The starting design, a 94-residue minibinder, lay against a largely helical face of an archaeal protein, a putative ribosomal RNA large subunit methyltransferase H. All the structures here came from a prediction model, and the effects on binding are its presumably reasonable guesses, not measurements.

Target sequence: MIRVVCVGRLKSEFALLQEEYLKRIRGLGKIEVIEVKQDKDILNHIKRGSTYVCDERGKELTSQEFSNLLKEDVNFVIGGPEGFSMDIPGERISFSKMTFSHQLFRIMLLEQIYRGLCILHNHPYPK

Starting binder sequence: GKKSSKEDFKKFVKQLKDALKAAAKDKDYKDRKEAIKELEKLAKNVKNKKDLKDLFYSILDAGLFKGLADYLASSGGSMDDFLADFFSFLKSAD

The predicted pose of the binder on its target:
């Protein structure tokens, strides 16, 4: 079970991209995306499994390393545009040395989840 | 008008082509080298908005969303602006 706990809502173009990736991911595994209004609500939605916090200063993972995180129950956390106002437990991970908006990070995370599941299932990128 | 639409079409095609060229040279995407070559061939045959849309989603399917974002940022652009303009363009009438 993959959980993504995010602060805030997506603009329409990002929401479309999220749905495209969720459709692809759900062909290979179970995922739930949970949007909270405030970062204080994040901990209420973190369940069993390891927790990783998306942070531009976190450890940058290869796609293979990232795929290993998906082998068991896992929680991913994305903050809002202002970052975090409280300490969210979990290992910090990153997808780029460049700084991107929180909405871009959400789509990048979903891309890495899809790619990671493809690796685990020895599945080439469709179509 | 229509001249602006044709210029925008060519601009988007060029942006996607240039992003694919950058990805082809990037060590982070060496495991996708053959997929990138196929996408570059597809990009040469983009003739209309449907082809352009299909190319964009094929780039996403190849796991190159981050690559496109990195390219745009490094070339002085913004992925946020690209997406807003691109999807607005796809929705516009010919």
């Amino acid at each position: 079970m993959i959980r993504v706990v995010c602060v805030g809502r997506l603009k329409s173009e990002f929401a479309l991209l999220q749905e495209e990736y969720l459709k692809r991911i759900r062909g290979l595994g179970k995922i739930e995306v949970i949007e909270v209004k405030q970062d204080k609500d994040i901990l209420n939605h973190i369940k069993r499994g390891s927790t990783y916090v998306c942070d531009e200063r976190g450890k940058e993972l290869t796609s293979q390393e990232f795929s290993n995180l998906l082998k068991e129950d896992v929680n991913f956390v994305i903050g809002g545009p202002e970052g975090f106002s409280m300490d969210i437990p979990g290992e910090r991970i990153s997808f780029s040395k460049m700084t991107f908006s929180h909405q871009l990070f959400r789509i990048m995370l979903l891309e890495q989840i899809y790619r990671g599941l493809c690796i685990l299932h020895n599945h080439p990128y469709p179509k | 008008g229509k001249k602006s639409s044709k210029e925008d079409f060519k601009k988007f095609v060029k942006q996607l082509k240039d992003a694919l060229k950058a990805a082809a040279k990037d060590k982070d995407y060496k495991d996708r080298k053959e997929a990138i070559k196929e996408l570059e061939k597809l990009a040469k045959n983009v003739k209309n908005k449907k082809d352009l849309k299909d190319l964009f989603y094929s780039i996403l399917d190849a796991g190159l969303f981050k690559g496109l974002a990195d390219y745009l940022a490094s070339s002085g652009g913004s992925m946020d602006d690209f997406l807003a303009d691109f999807f607005s363009f796809l929705k516009s009438a010919d």

The binder's second helix met target Arg115 and Tyr125, and its third ran past target Leu17, Glu20 and Arg24. The fourth hydrogen bonded to target Glu111 and set binder Phe65 among target Leu17, Leu104, Ile107 and Met108. The fifth lay along target Glu13, Phe14 and Leu104. Each mutant was built from and compared with the reference, the best design up to that point.

Versus the reference, a mutant changing leucine 60 to glutamate and phenylalanine 87 to methionine was predicted to bind far worse. It could not be placed reliably on the target. Binder Leu60 had grazed target Leu17, Tyr21 and Glu111, and Phe87 had rested on target Glu13. A carboxylate may be unwelcome in the partly oily, partly acidic surroundings of position 60, although either substitution could have been responsible.

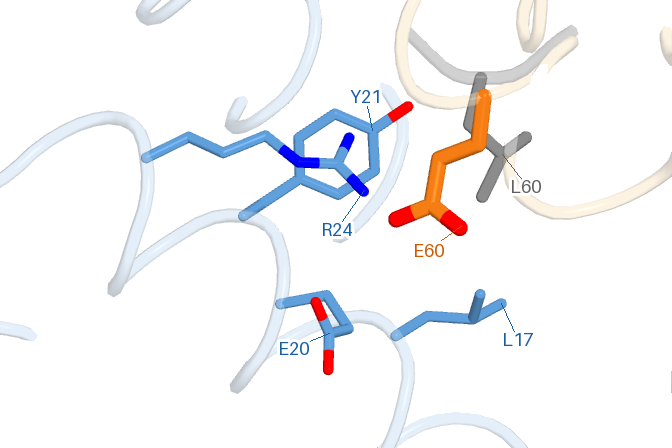
Leucine 60 to glutamate near target Leu17, Glu20, Tyr21 and Arg24, with the old side chain gray, the new one orange and target residues blue. Each close-up shows one of several predicted models, with close polar atoms joined by dashes; the description keeps to bonds found in a majority of the models.

The model's read on aspartate 61 to alanine with leucine 83 to isoleucine was a probable gain in affinity. Alanine gave up a salt bridge to target Arg24, while isoleucine kept target Phe14 and exchanged Leu17 for Glu13. The backbone of binder Leu60 gained a hydrogen bond to target Tyr21, suggesting that better seating outweighed the lost ion pair. This mutant became the reference.

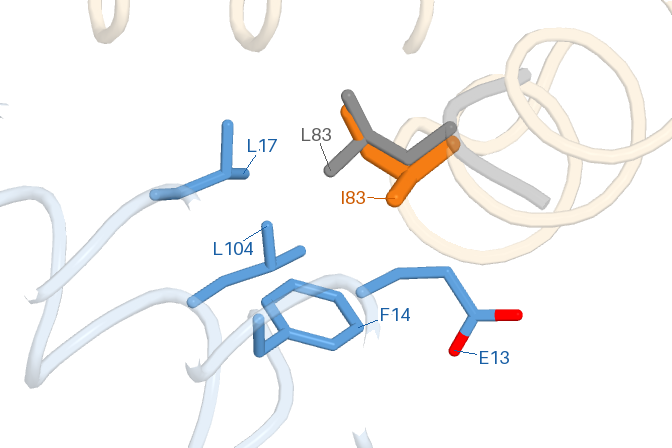
Leucine 83 to isoleucine beside target Glu13, Phe14, Leu17 and Leu104.

When leucine 60 to methionine and methionine 79 to tyrosine were assessed, the binder fell far below the reference in predicted binding. Met60 added contact with target Leu17, and Tyr79 met target Leu104 as methionine had, but binder Asp80 lost its touch on that leucine. These modest shifts did not explain so large a loss.

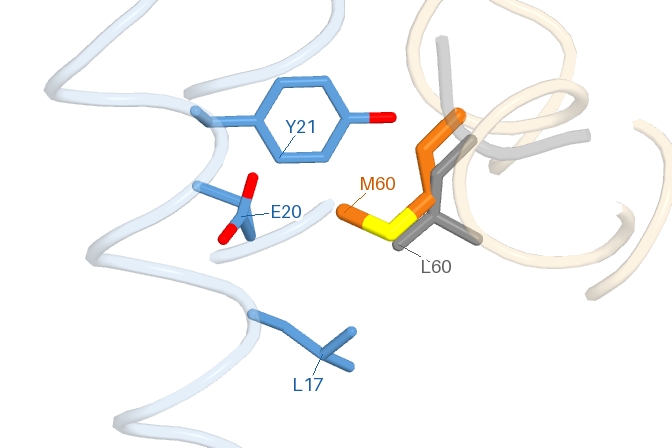
Leucine 60 to methionine beside target Leu17, Glu20 and Tyr21.

Against the reference, arginine 32 to lysine with alanine 62 to tyrosine was expected to bind worse. Lysine kept a positive charge near target Arg115 but lay against target Tyr125 instead, and the new tyrosine reached target Pro126. Possibly the repulsion persisted without the close contact that had offset it.

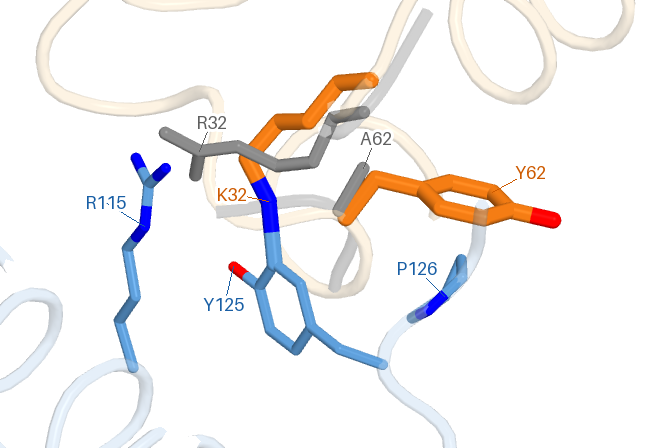
Arginine 32 to lysine and alanine 62 to tyrosine near target Arg115, Tyr125 and Pro126.

For leucine 60 to phenylalanine with alanine 69 to glycine, the computed verdict was a likely loss of affinity. The ring spread over target Leu17, Glu20, Tyr21 and Ile107, while binder Tyr57 moved from target Glu20 to Leu17. Glycine lacked the methyl group that had met target Phe100, and it generally destabilizes helices. Crowding, a looser helix or both may have contributed.

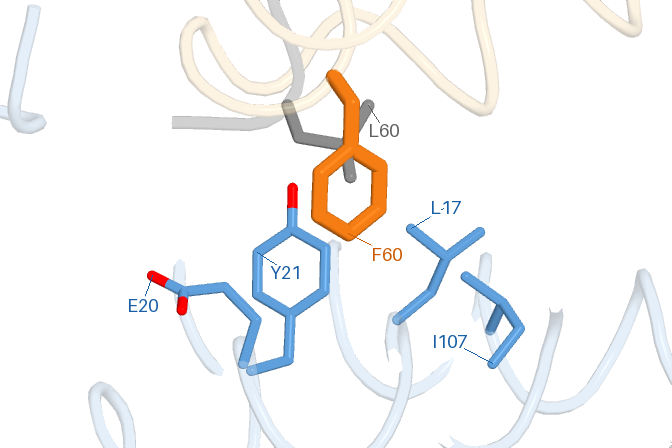
Leucine 60 to phenylalanine among target Leu17, Glu20, Tyr21 and Ile107.

Tested together, leucine 60 to methionine and phenylalanine 65 to threonine underperformed the reference in the model. Met60 leaned on target Leu17 instead of Tyr21. Threonine added a hydrogen bond to target Glu111 and kept Met108, but no longer reached Leu17, Leu104 or Ile107. A small polar side chain probably left this hydrophobic pocket underfilled.

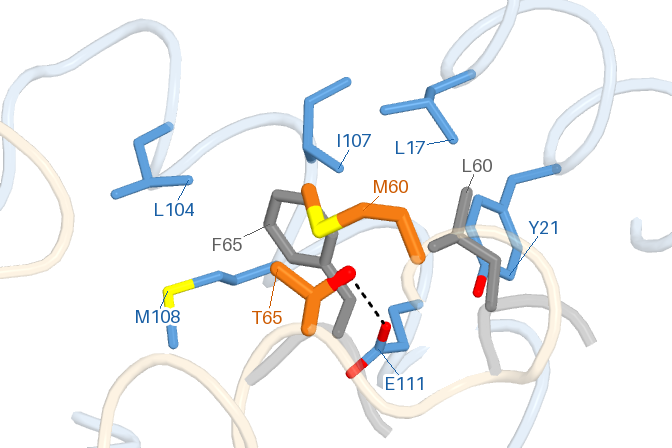
Phenylalanine 65 to threonine and leucine 60 to methionine with target Leu17, Tyr21, Leu104, Ile107, Met108 and Glu111.

Relative to the reference, phenylalanine 56 to lysine with alanine 62 to glutamine was predicted to bind much more weakly. Phe56 had covered target Leu17, whereas lysine found no lasting partner. Gln62 settled against target Tyr125, but binder Tyr57 lost target Glu20, and Leu60 lost its bond to target Tyr21. Removing a hydrophobic support may have loosened the third helix.

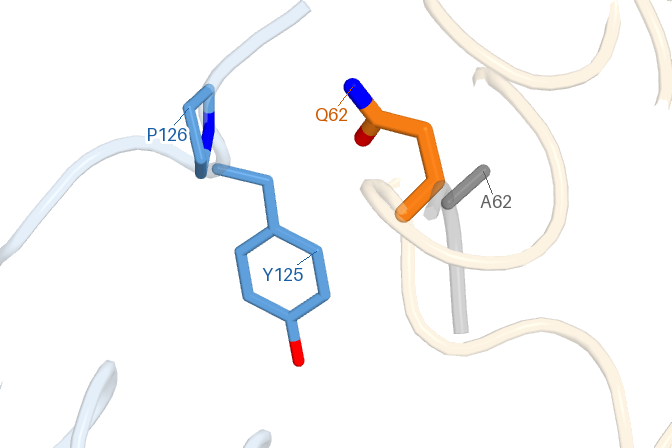
Alanine 62 to glutamine beside target Tyr125 and Pro126.

The prediction for aspartate 31 to alanine with tyrosine 57 to leucine was a probable drop in affinity. Leucine still touched target Glu20, but alanine could not keep the salt bridge to target Arg115. New contacts from the second helix to target Tyr125, Pro126 and Lys127 apparently did not make up for the missing charge, the missing ring or both.

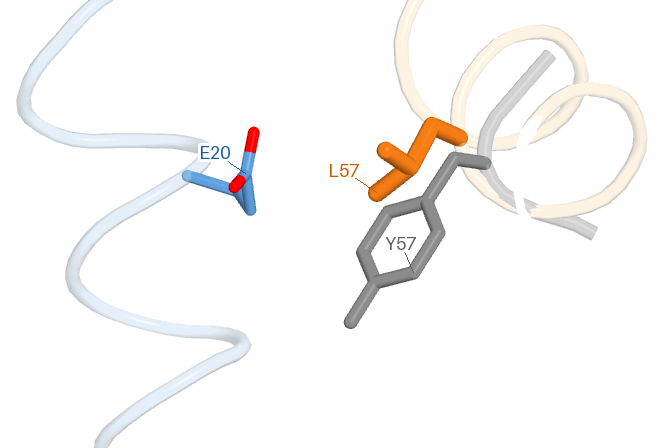
Tyrosine 57 to leucine beside target Glu20.

With lysine 66 to glutamine and aspartate 70 to glutamate, the binder outperformed the reference in predicted binding. Glutamine kept the bonds to target Glu111 and the backbone of Phe95, lost contact with Ser96, and added a hydrogen bond to Gln112. Glutamate, longer by a methylene, retained the bond to target Ser96 while lying against Met98 and Phe100. Either improvement in fit could have helped, and both substitutions entered the reference.

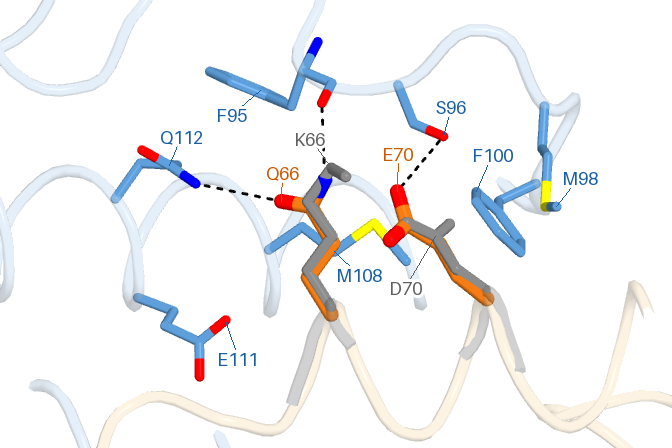
Lysine 66 to glutamine and aspartate 70 to glutamate with target Phe95, Ser96, Met98, Phe100, Met108, Glu111 and Gln112.

Versus this reference, alanine 61 to lysine with glutamine 66 to arginine was expected to bind about equally well. Lysine touched target Arg24 despite their shared charge. Arginine lost the hydrogen bonds to target Phe95 and Gln112 but kept the backbone bond to Glu111. Both positions seemed tolerant, unless opposing effects cancelled, and the reference stood.

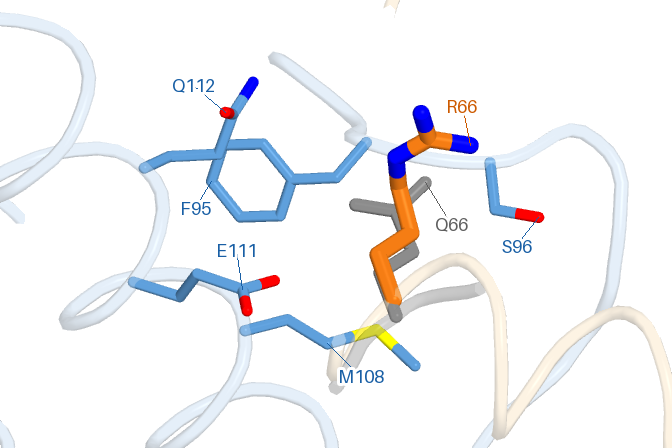
Glutamine 66 to arginine near target Phe95, Ser96, Met108, Glu111 and Gln112.

The model's read on arginine 32 to lysine with leucine 60 to phenylalanine was a probable large loss of affinity. Lysine again gave up direct contact with target Arg115 while staying within range of its charge. Phe60 again extended beyond target Tyr21 to Leu17, Glu20 and Ile107. Each had already appeared in a mutant predicted to be weaker, so neither could be singled out.

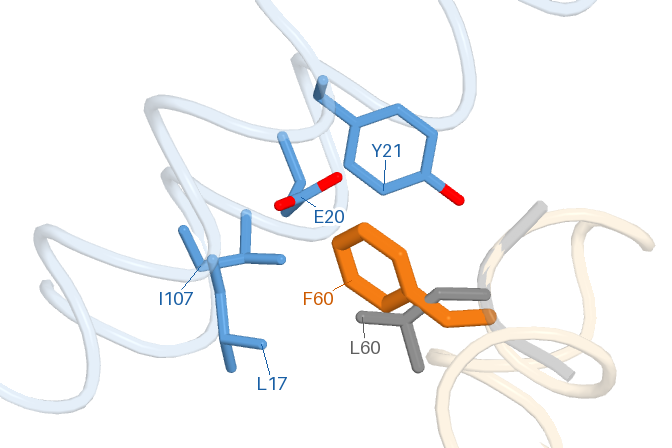
Leucine 60 to phenylalanine against target Leu17, Glu20, Tyr21 and Ile107.

Assessed with alanine 61 to isoleucine and phenylalanine 65 to leucine, the binder performed like the reference in the model, and neither substitution was kept. Ile61 rested on target Tyr21 and Arg24. Leu65 held target Ile107 and Met108 but relinquished Leu17, Tyr21 and Leu104, while binder Tyr57, Leu60 and Ile83 closed on Leu17. Unlike threonine, leucine perhaps retained enough hydrophobic bulk for its neighbors to compensate.

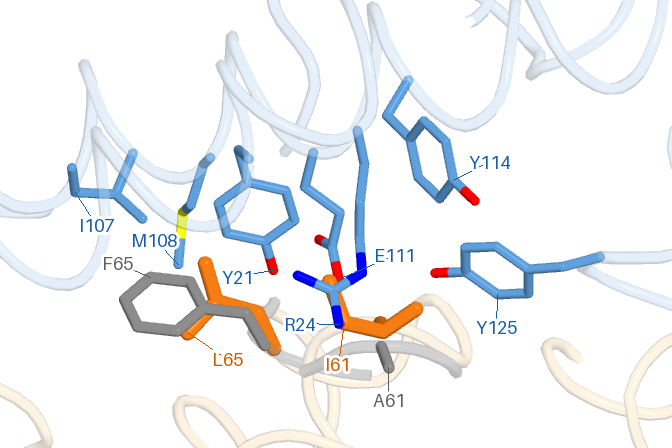
Phenylalanine 65 to leucine and alanine 61 to isoleucine with target Tyr21, Arg24, Ile107, Met108, Glu111, Tyr114 and Tyr125.

Compared with the reference, aspartate 80 to leucine with isoleucine 83 to methionine was predicted to bind far worse. No dependable bound arrangement emerged. Asp80 had hydrogen bonded to target Ser101, which a leucine side chain cannot do, and Ile83 had fitted against target Phe14. Disturbing both may have unseated the fifth helix.

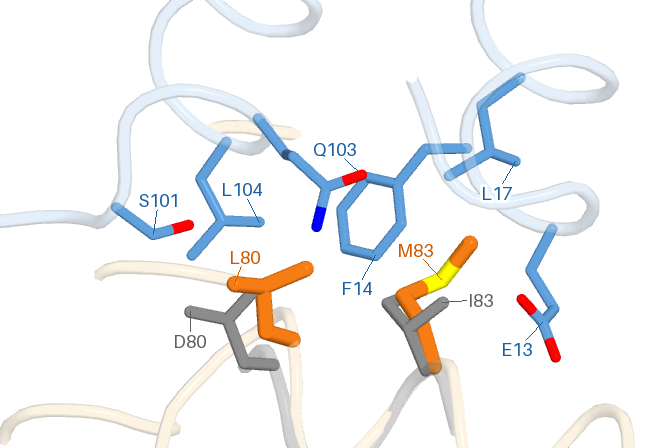
Aspartate 80 to leucine and isoleucine 83 to methionine, laid onto the earlier design's pose, near target Glu13, Phe14, Leu17, Ser101, Gln103 and Leu104.

For tyrosine 29 to arginine with arginine 32 to glutamine, the computed verdict was a likely gain in affinity. Glutamine replaced a repulsion from target Arg115 with a hydrogen bond, and binder Asp31 gained contact with target Ile119 and a hydrogen bond to Tyr125. Arg29, replacing a tyrosine that had only brushed target Arg115, brought its own positive charge nearby. Glutamine was thus the more plausible contributor, but the pair was carried forward together.

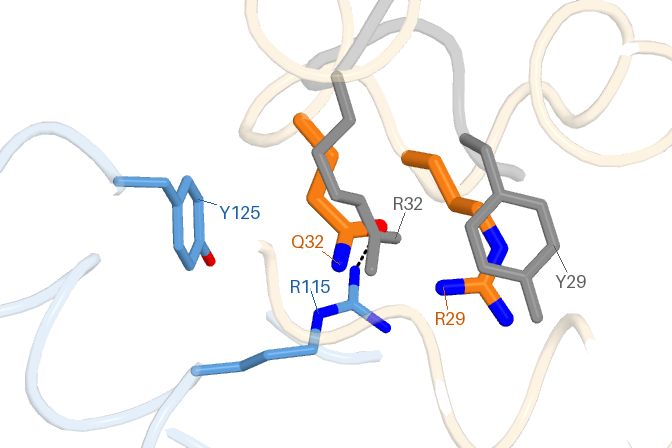
Arginine 32 to glutamine and tyrosine 29 to arginine near target Arg115 and Tyr125.

On assessment, glycine 63 to lysine with glutamate 70 to tyrosine underperformed the new reference in predicted binding. Tyr70 preserved glutamate's contacts and added a bond to the backbone of target Lys97. Lys63 pressed against target Glu111, Tyr114, Arg115 and Cys118, which glycine had at most skimmed. Binder Asp28 lost its bond to target Arg115, and Asp31 its bond to target Tyr125, so the added bulk may have pried that region away.

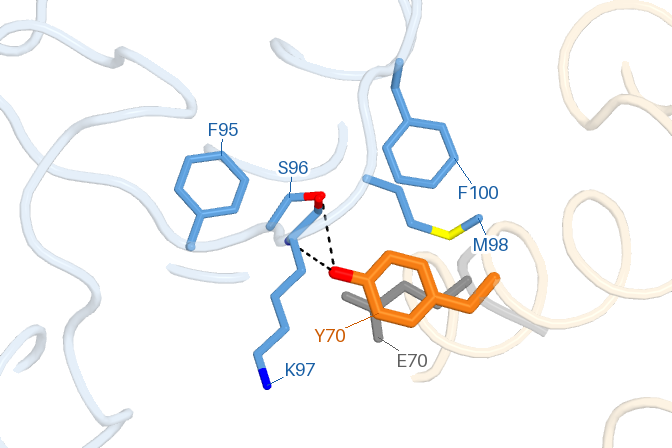
Glutamate 70 to tyrosine beside target Phe95, Ser96, Lys97, Met98 and Phe100.

Against the reference, tyrosine 57 to glutamate with leucine 60 to phenylalanine was expected to bind much worse. Where the tyrosine had lain on target Glu20, two negative charges now faced each other. Phe60 touched target Leu17, Glu20 and Tyr21, but its backbone bond to Tyr21 was gone. Repulsion and crowding plausibly acted together.

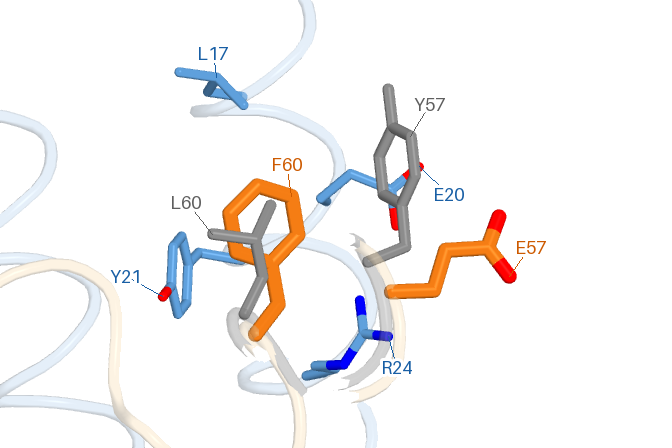
Leucine 60 to phenylalanine and tyrosine 57 to glutamate near target Leu17, Glu20, Tyr21 and Arg24.

The prediction for glutamine 32 to arginine with glutamate 70 to phenylalanine was a probable steep fall in affinity. Arginine restored the repulsion from target Arg115 in place of a hydrogen bond, and binder Asp31 lost its bond to target Tyr125. Phenylalanine kept target Met98, lost Phe100, and had no polar group to offer Ser96. Two separate polar attachments had apparently been weakened at once.

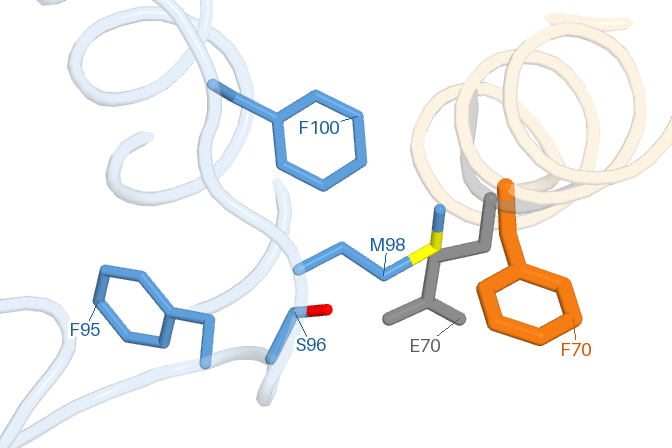
Glutamate 70 to phenylalanine beside target Phe95, Ser96, Met98 and Phe100.

With glutamate 34 to alanine and alanine 84 to lysine, the binder performed much like the reference in the model. Neither position engaged the target consistently before or after, which probably explained the indifference. The reference was retained.

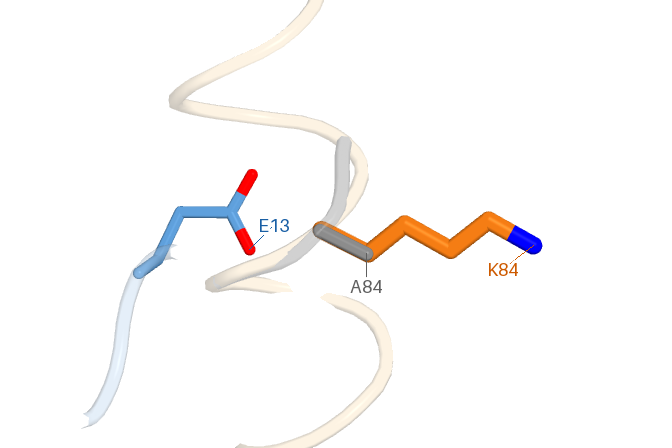
Alanine 84 to lysine, shown with target Glu13.

Versus the reference, glutamine 32 to asparagine with aspartate 80 to methionine was predicted to bind far worse. The shorter amide touched target Tyr125 but no longer reached Arg115, and binder Asp31 again lost its bond to Tyr125. Methionine lay against target Phe14, Ser101 and Leu104 without the hydrogen bond to Ser101. Added nonpolar contact seemingly could not replace well-placed polar groups.

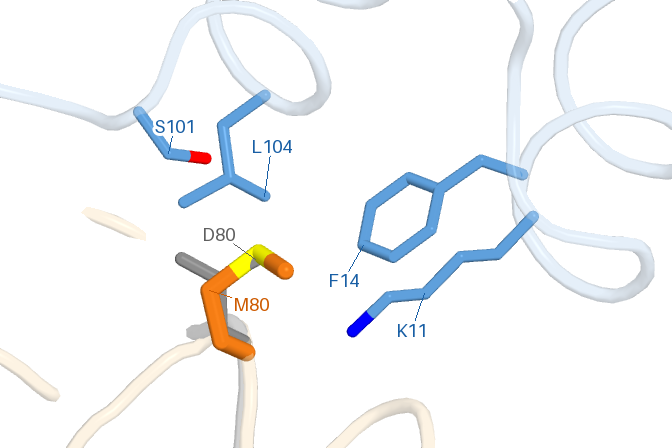
Aspartate 80 to methionine near target Lys11, Phe14, Ser101 and Leu104.

The best design overall was therefore the reference carrying Arg29, Gln32, Ala61, Gln66, Glu70 and Ile83. It had a confidently modelled interface and was predicted to bind far better than the starting design.

Final binder sequence: GKKSSKEDFKKFVKQLKDALKAAAKDKDRKDQKEAIKELEKLAKNVKNKKDLKDLFYSILAAGLFQGLAEYLASSGGSMDDFIADFFSFLKSAD

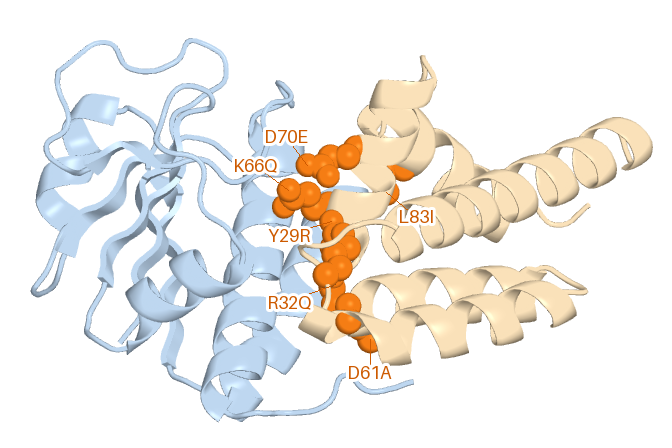
The whole final complex, with the target pale blue, the binder pale orange and side chains that differ from the start as orange spheres.

Because substitutions came in pairs, the preferences of single positions remain inferences. The predictions favored a hydrophobic center: phenylalanine, or possibly leucine, at binder position 65 against target Ile107 and Met108, with binder Phe56, Ile83 and Phe87 around target Leu17. Binder Ala69 met target Phe100, Met79 met target Leu104, and Tyr57 lay on target Glu20. Backbone bonds from binder residues 64 to 66 held target Glu111.

Around that center, the predictions favored polar side chains of suitable reach. These were binder Asp31 and Gln32 at target Arg115, Glu70 at target Ser96, Asp80 at target Ser101 and, less strictly, Gln66 at target Gln112. Position 61 accepted varied side chains and did not need its salt bridge.

The predictions disfavored replacing binder Leu60, since every mutant that did so lost ground, even with broader contact. They also weighed against positive charge at binder position 32, lysine at 56, an acid at 57, added bulk at 62 or 63, a small polar residue at 65, aromatic rings at 70 and a nonpolar side chain at 80.